Side-chain swaps in a minibinder against a Paracoccaceae metal-binding protein

A surface that mixes hydrophobic side chains, charged groups and exposed backbone poses a double problem: a partner must cover the nonpolar parts while replacing the hydrogen bonds that the polar parts made with water. The target here, a metal-binding protein from Paracoccaceae (possibly one domain of it), presented such a surface to an 82-residue minibinder. All structures and binding effects described here were inferred by computation, and none was measured.

Target sequence: MDEKVQDMTRVIICDTCAAAGEAPQGEAFAQALRQRVGEDVSVETTSCMNQCDTPISLALREEGKDIYLFHSVDPAQDLDDTLALIELYRGLQGGTIEDARPAGRLRHCLTARVPC

Starting binder sequence: MIPIQGEGAENPEEPLEVVREFDPENASFDPENKVIVMKPKGKKPFEVITGYLNFAKSPEEIRQKVKNALDMAKKVFGDEWS

Predicted starting complex, target first:
Amino acid sequence: MDEKVQDMTRVIICDTCAAAGEAPQGEAFAQALRQRVGEDVSVETTSCMNQCDTPISLALREEGKDIYLFHSVDPAQDLDDTLALIELYRGLQGGTIEDARPAGRLRHCLTARVPC
Amino acid sequence: MIPIQGEGAENPEEPLEVVREFDPENASFDPENKVIVMKPKGKKPFEVITGYLNFAKSPEEIRQKVKNALDMAKKVFGDEWS
């Protein structure tokens, strides 16, 4: 039933950048997401993604799907929207998000997309 | 249907001019999706959101945002991007 590691949804979060005067919150955010997502979703942290003027950076990738790169994800307000975005992405049949309304504020935070 | 691309400025001319410095041969604007498409030599197309670039107040800020988006992609892709 868990036969395909290559089909895992990967969420990658920058854990080094923060708003001025704040500690980085990427690791805590990743932990909060991990508590809520299924085993077919990997939540990873990584060092600087060169988006430190718009913390926090988040990327979504999965084999066969477009890659989505986000800026300005705010752990204080965006947890539920990020969970919804992850589930929307995980459930994609065609590799491209067609209706991003469930992602709420995050549909305005896209930096870039890499078509599959 | 409401794709992830946000509401950005629909005026691509200034951002596209800057993006051509990074990709002089293949940079183009996709009006349907409101993205500027780059195709770095030997790599997949890379779509930067026009609205993300239009938050910049100068060509220099646009250039920095394009560089930052490319660097982010490189971090996520690893060796495929370089």

The binder met the target mainly through its N-terminal loop, its third strand, and its second and third helices. Each variant was made from the current lead, initially the starting design, and compared with it.

The first variant carried I4F in the binder's N-terminal loop, where isoleucine lay against target F70, I97, A100, R107 and L110. The swap was predicted to be neutral and was not kept. The ring also reached target Y68, L85 and L106, but the wider contact brought no evident advantage.

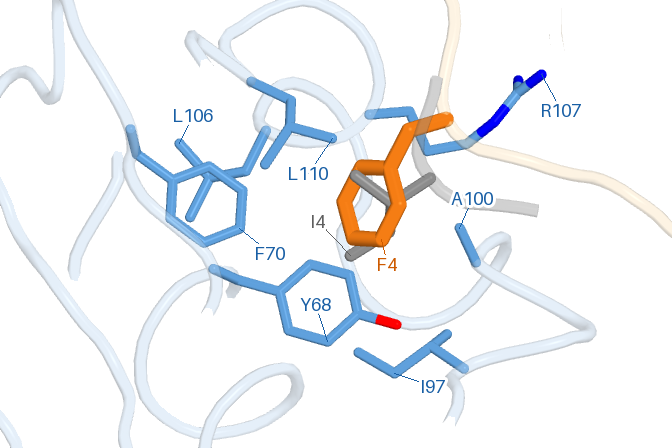
Binder swap I4F, with the old side chain in gray, the new in orange, and target residues including Y68, F70, I97 and L110 in blue. Here and below, any dashes link polar atoms that lie close in one sampled model; some don't hold up in repeat predictions, and the text doesn't count them.

F46E and I49T changed the third strand, where F46 covered target A112 and V114, and I49 touched target L110 and T111 and shared a backbone hydrogen bond with the latter. Predicted affinity was far lower, and the pair was dropped. No reliable bound arrangement emerged. Burying polar groups against largely nonpolar surface was probably costly, though neither swap could be blamed individually.

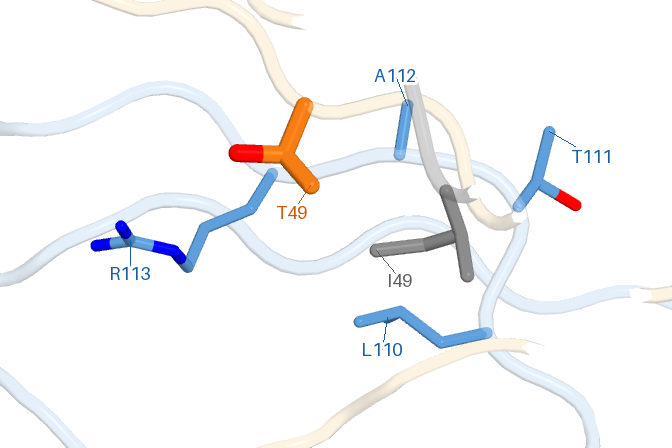
Binder swap I49T, laid onto the earlier design's pose, near target L110, T111, A112 and R113.

K44M and D71N replaced a loop lysine resting on target V114 and a third-helix aspartate hydrogen-bonded to target N50. Predicted affinity was about the same, and the current lead stayed. Methionine still touched V114, while asparagine made no lasting contact, suggesting that the bond to N50 was dispensable.

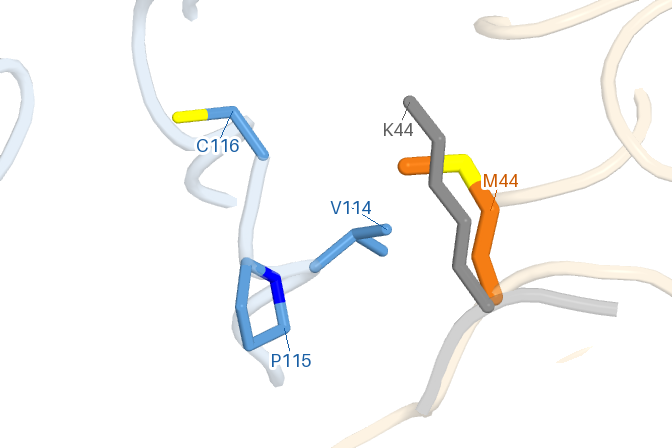
Binder swap K44M beside target V114, P115 and C116.

In the second helix, Y52R replaced a tyrosine that hydrogen-bonded to target Q51 and leaned on H71 and T111. This variant was inferior by the score and was set aside. Arginine retained only the H71 contact, probably because a flexible, charged chain could not stand in for a flat ring with a fixed hydroxyl.

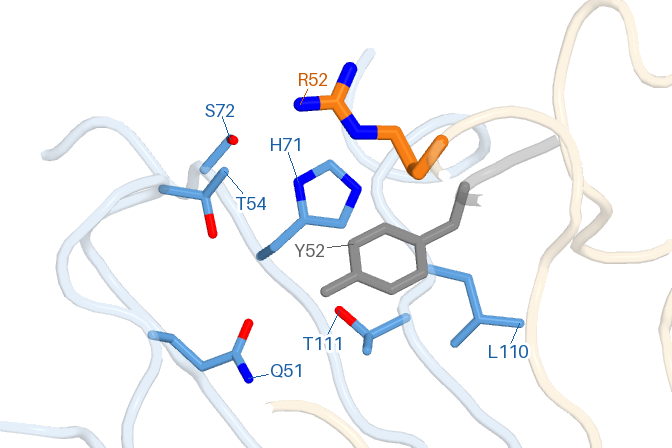
Binder swap Y52R among target residues including Q51, H71 and T111.

V76L and E80Q came together. V76, in the third helix, touched target A59 and hydrogen-bonded through its backbone to target R61, which the loop residue E80 only grazed. The pair was predicted to be neutral and was not retained. Leucine kept the backbone bond and traded A59 for target I12, while glutamine found no steady partner.

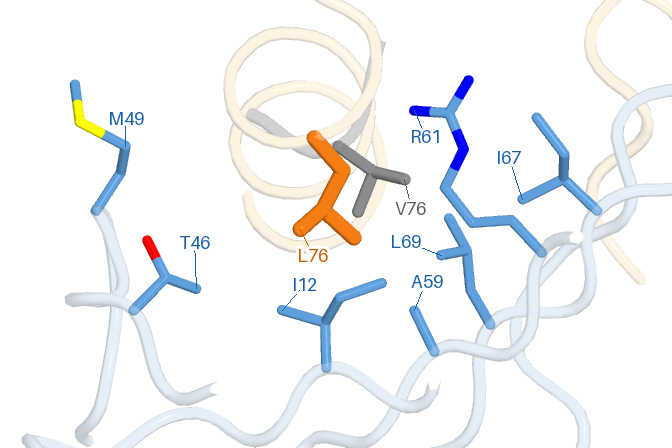
Binder swap V76L near target residues including I12, A59 and R61.

M72S shortened a third-helix side chain that lay across target M49, Q51, S57 and L69. The variant was level by the score, leaving the current lead in place. Serine touched only M49 but hydrogen-bonded to its backbone, which may have offset the lost packing.

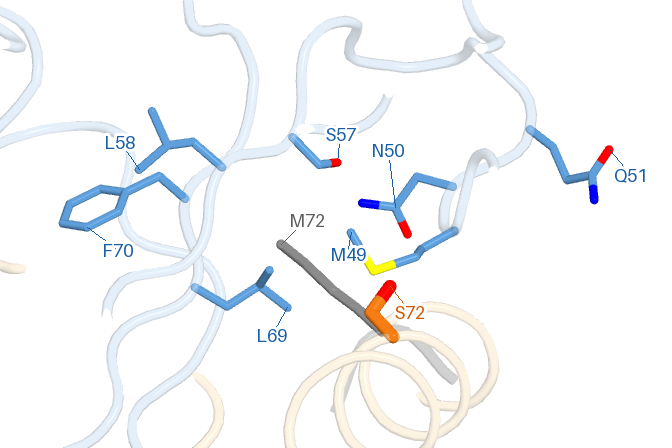
Binder swap M72S with target residues including M49, Q51, S57 and L69.

I2T was paired with A69K. In the N-terminal loop, I2 made backbone hydrogen bonds with target E98 and A100 and rested on R101; in the third helix, A69 brushed target Q51, L69 and T111. The combination was predicted to be deleterious and was discarded. The complex could not be modelled with confidence, so poorer packing by threonine and crowding by lysine both remained conjectures.

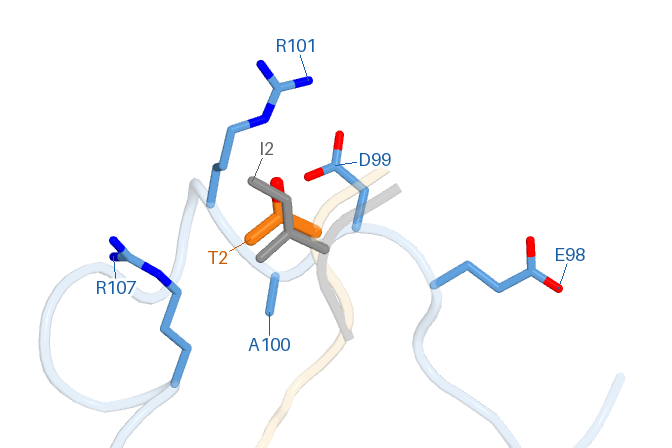
Binder swap I2T near target E98, D99, A100, R101 and R107.

M1S altered the binder's first residue, which lay against target E98 and D99. Predicted affinity was higher, and this variant became the current lead. Serine stayed in contact with E98. A small hydroxyl group plausibly suited this acidic loop better than a long nonpolar chain did.

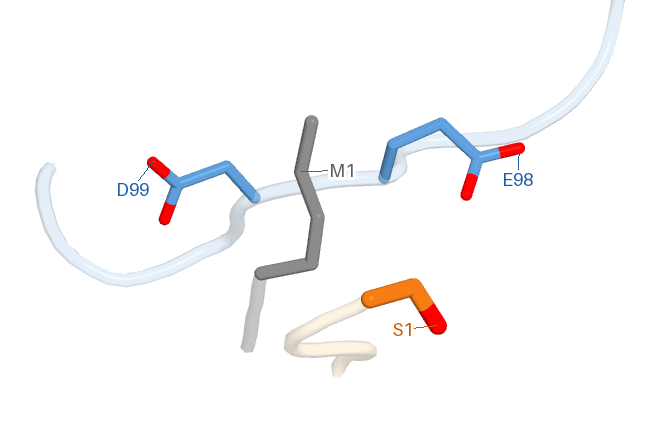
Binder swap M1S beside target E98 and D99.

The next variant combined I4V with N68R. I4 now touched target Y68, F70, A100, R107 and L110, while binder N68, in the third helix, hydrogen-bonded to the backbone of target N50. The pair was predicted to be neutral and was not kept. Arginine met target Q51 and formed a salt bridge with D53, but valine had no stable contact, and binder S1 and I2 lost their hold on target E98 and A100. A gain at the helix may have balanced a loss at the loop.

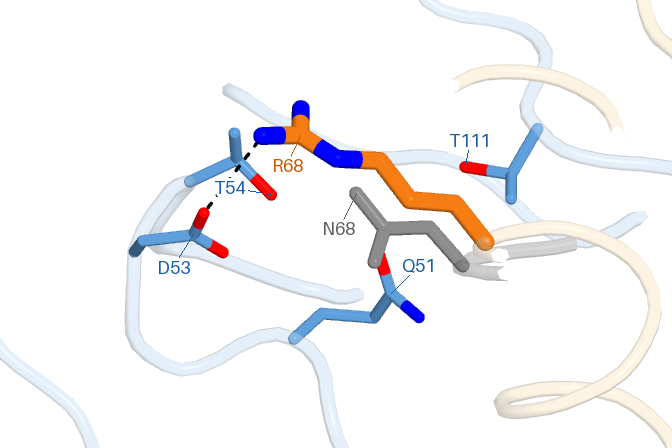
Binder swap N68R, with the old binder laid onto the new pose, near target Q51, D53, T54 and T111.

I4F was then made with S1 in place, replacing the isoleucine among target Y68, F70, A100, R107 and L110. Predicted affinity was essentially unchanged, and isoleucine stayed. The ring added target L85, I97 and L106, and binder I2 and P3 engaged target R107; these contacts did not explain the lack of benefit.

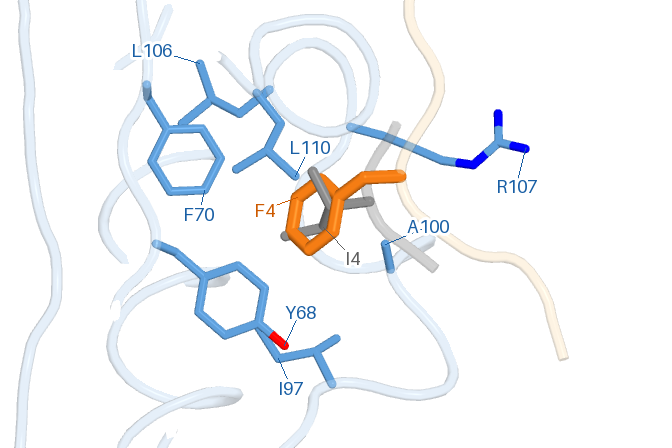
Binder swap I4F among target residues including F70, I97, L106 and R107.

V48I and F77L changed a third-strand valine that skimmed target T111 and A112 and a third-helix phenylalanine set against target R61, I67 and V114. The variant was superior by the score, and both swaps entered the current lead. I48 remained peripheral, while L77 kept I67 and V114. Elsewhere, binder M72 gained contact with target S57, and Y52 lost its hydrogen bond to target Q51. The smaller leucine may have seated the helix better, though this variant could not separate the swaps.

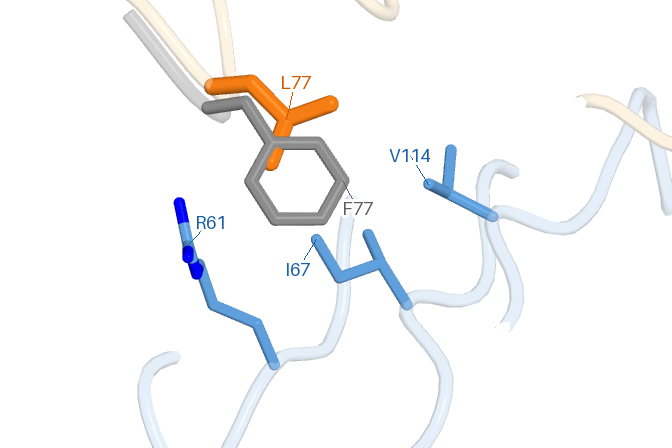
Binder swap F77L against target R61, I67 and V114.

On this background, I4F replaced an isoleucine touching target F70, I97, A100, R107 and L110. The swap was predicted to be beneficial and was carried forward. The ring added target Y68, and binder P3 and Q5 hydrogen-bonded to target R107, while binder E7 released target H108. Since the same swap had twice been neutral, its value apparently depended on the rest of the binder, in a way the contacts left unclear.

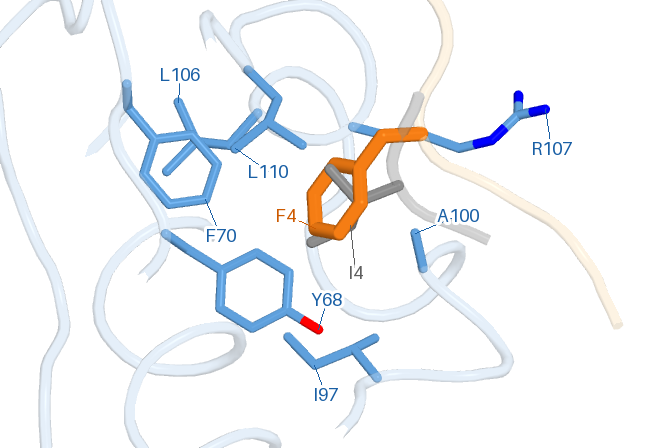
Binder swap I4F with target residues including Y68, F70, R107 and L110.

V76L was next made alone, at a valine that touched target A59 and L69 and bonded through its backbone to R61. Predicted affinity was lower, so valine remained. Leucine preserved the bond but lay against target I12 and M49 instead. It had also left A59 in the earlier, neutral pair, suggesting that the longer chain was displaced without any net gain.

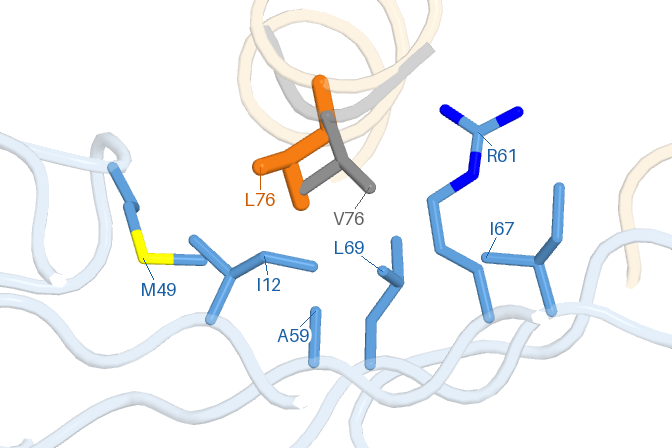
Binder swap V76L near target residues including I12, M49, A59 and L69.

L77F restored the original ring where leucine met target I67 and V114. The reversal was predicted to be deleterious and was not adopted. Phenylalanine touched the same residues, so the difference probably lay in shape. Because binder I48 was unchanged, the result supported a role for leucine in the earlier paired gain.

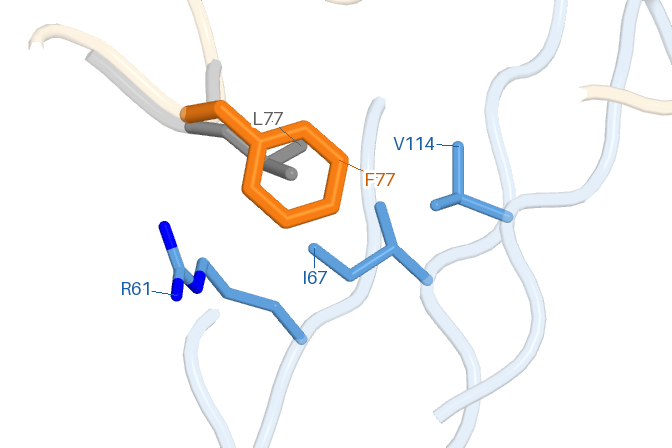
Binder swap L77F beside target R61, I67 and V114.

M72F replaced the methionine lying on target M49, Q51 and L69. The variant was inferior by the score, and methionine was kept. The ring additionally reached target S57, F70 and T111, and binder K65 formed a salt bridge with target D53, but binder Q5 lost a hydrogen bond to target R107 and P45 left target P115. Rigid bulk may have shifted the binder at a position where small serine had been tolerated.

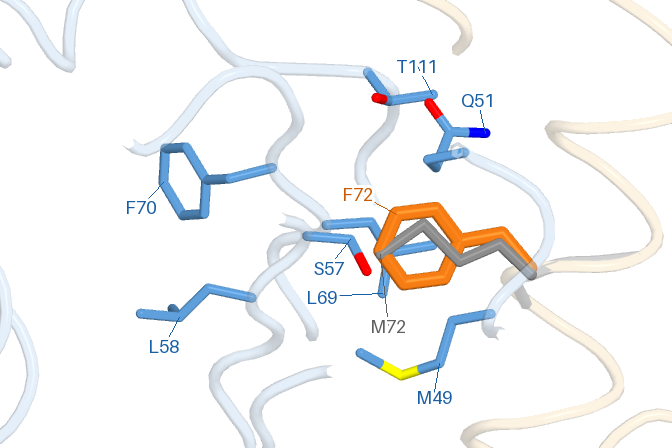
Binder swap M72F among target residues including M49, Q51, L69 and F70.

F46I and I49A reduced two third-strand side chains, the first covering target A112 and V114 and the second L110 and T111. Predicted affinity was higher, and the variant became the current lead. I46 kept both partners, and A49 kept L110 and the backbone bond to T111. Binder F4, Y52 and F55 gained packing against target L85, Q51 and H71, respectively. Smaller, still nonpolar side chains may have let the binder settle closer, although neither swap was tested alone.

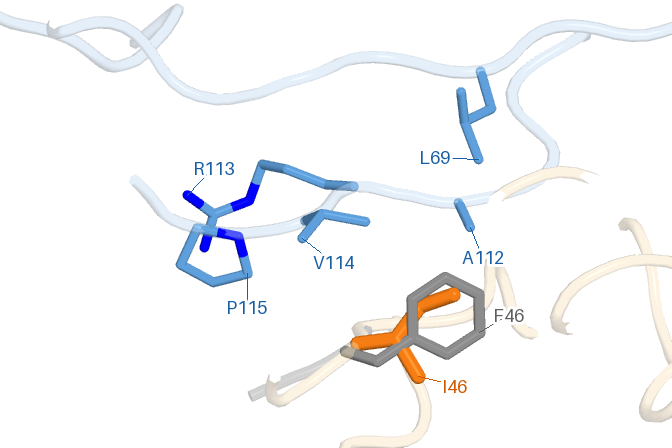
Binder swap F46I near target L69, A112, R113, V114 and P115.

This last variant was the best overall, far superior to the start by the score and with a confidently modelled interface. It carried M1S, I4F, F46I, V48I, I49A and F77L.

Final binder sequence: SIPFQGEGAENPEEPLEVVREFDPENASFDPENKVIVMKPKGKKPIEIATGYLNFAKSPEEIRQKVKNALDMAKKVLGDEWS

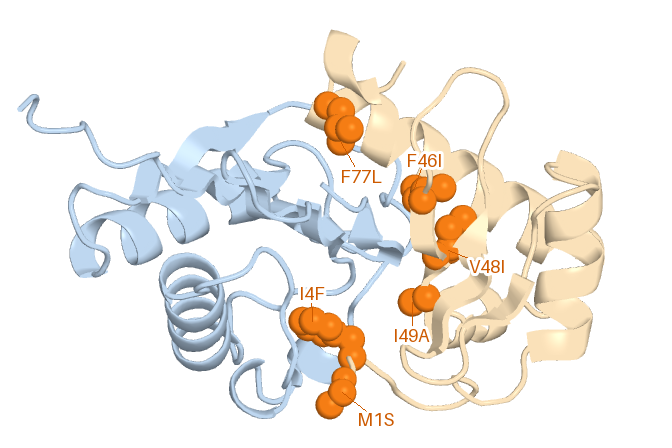
The final complex, with the target in pale blue, the binder in pale orange, and side chains that differ from the start as orange spheres.

The predictions favored a binder that engaged this target with loop, strand and helices together. In the loop, they preferred serine at position 1 beside target E98 and, in the later background, phenylalanine at position 4 in the hydrophobic patch around target F70, with I2 supplying backbone hydrogen bonds. Along the strand, they favored modest nonpolar side chains at positions 46 and 49, with backbone pairing to target T111 and R113 and a salt bridge from the unvaried E47 to R113. In the helices, they favored tyrosine at 52, valine at 76 and leucine at 77, and accepted methionine or serine at 72. They disfavored arginine at 52, phenylalanine at 72 or 77, leucine alone at 76, the polar pair at 46 and 49, and I2T combined with A69K. Predicted affinity appeared to follow the fit and polarity of each side chain more closely than how much of the target it touched.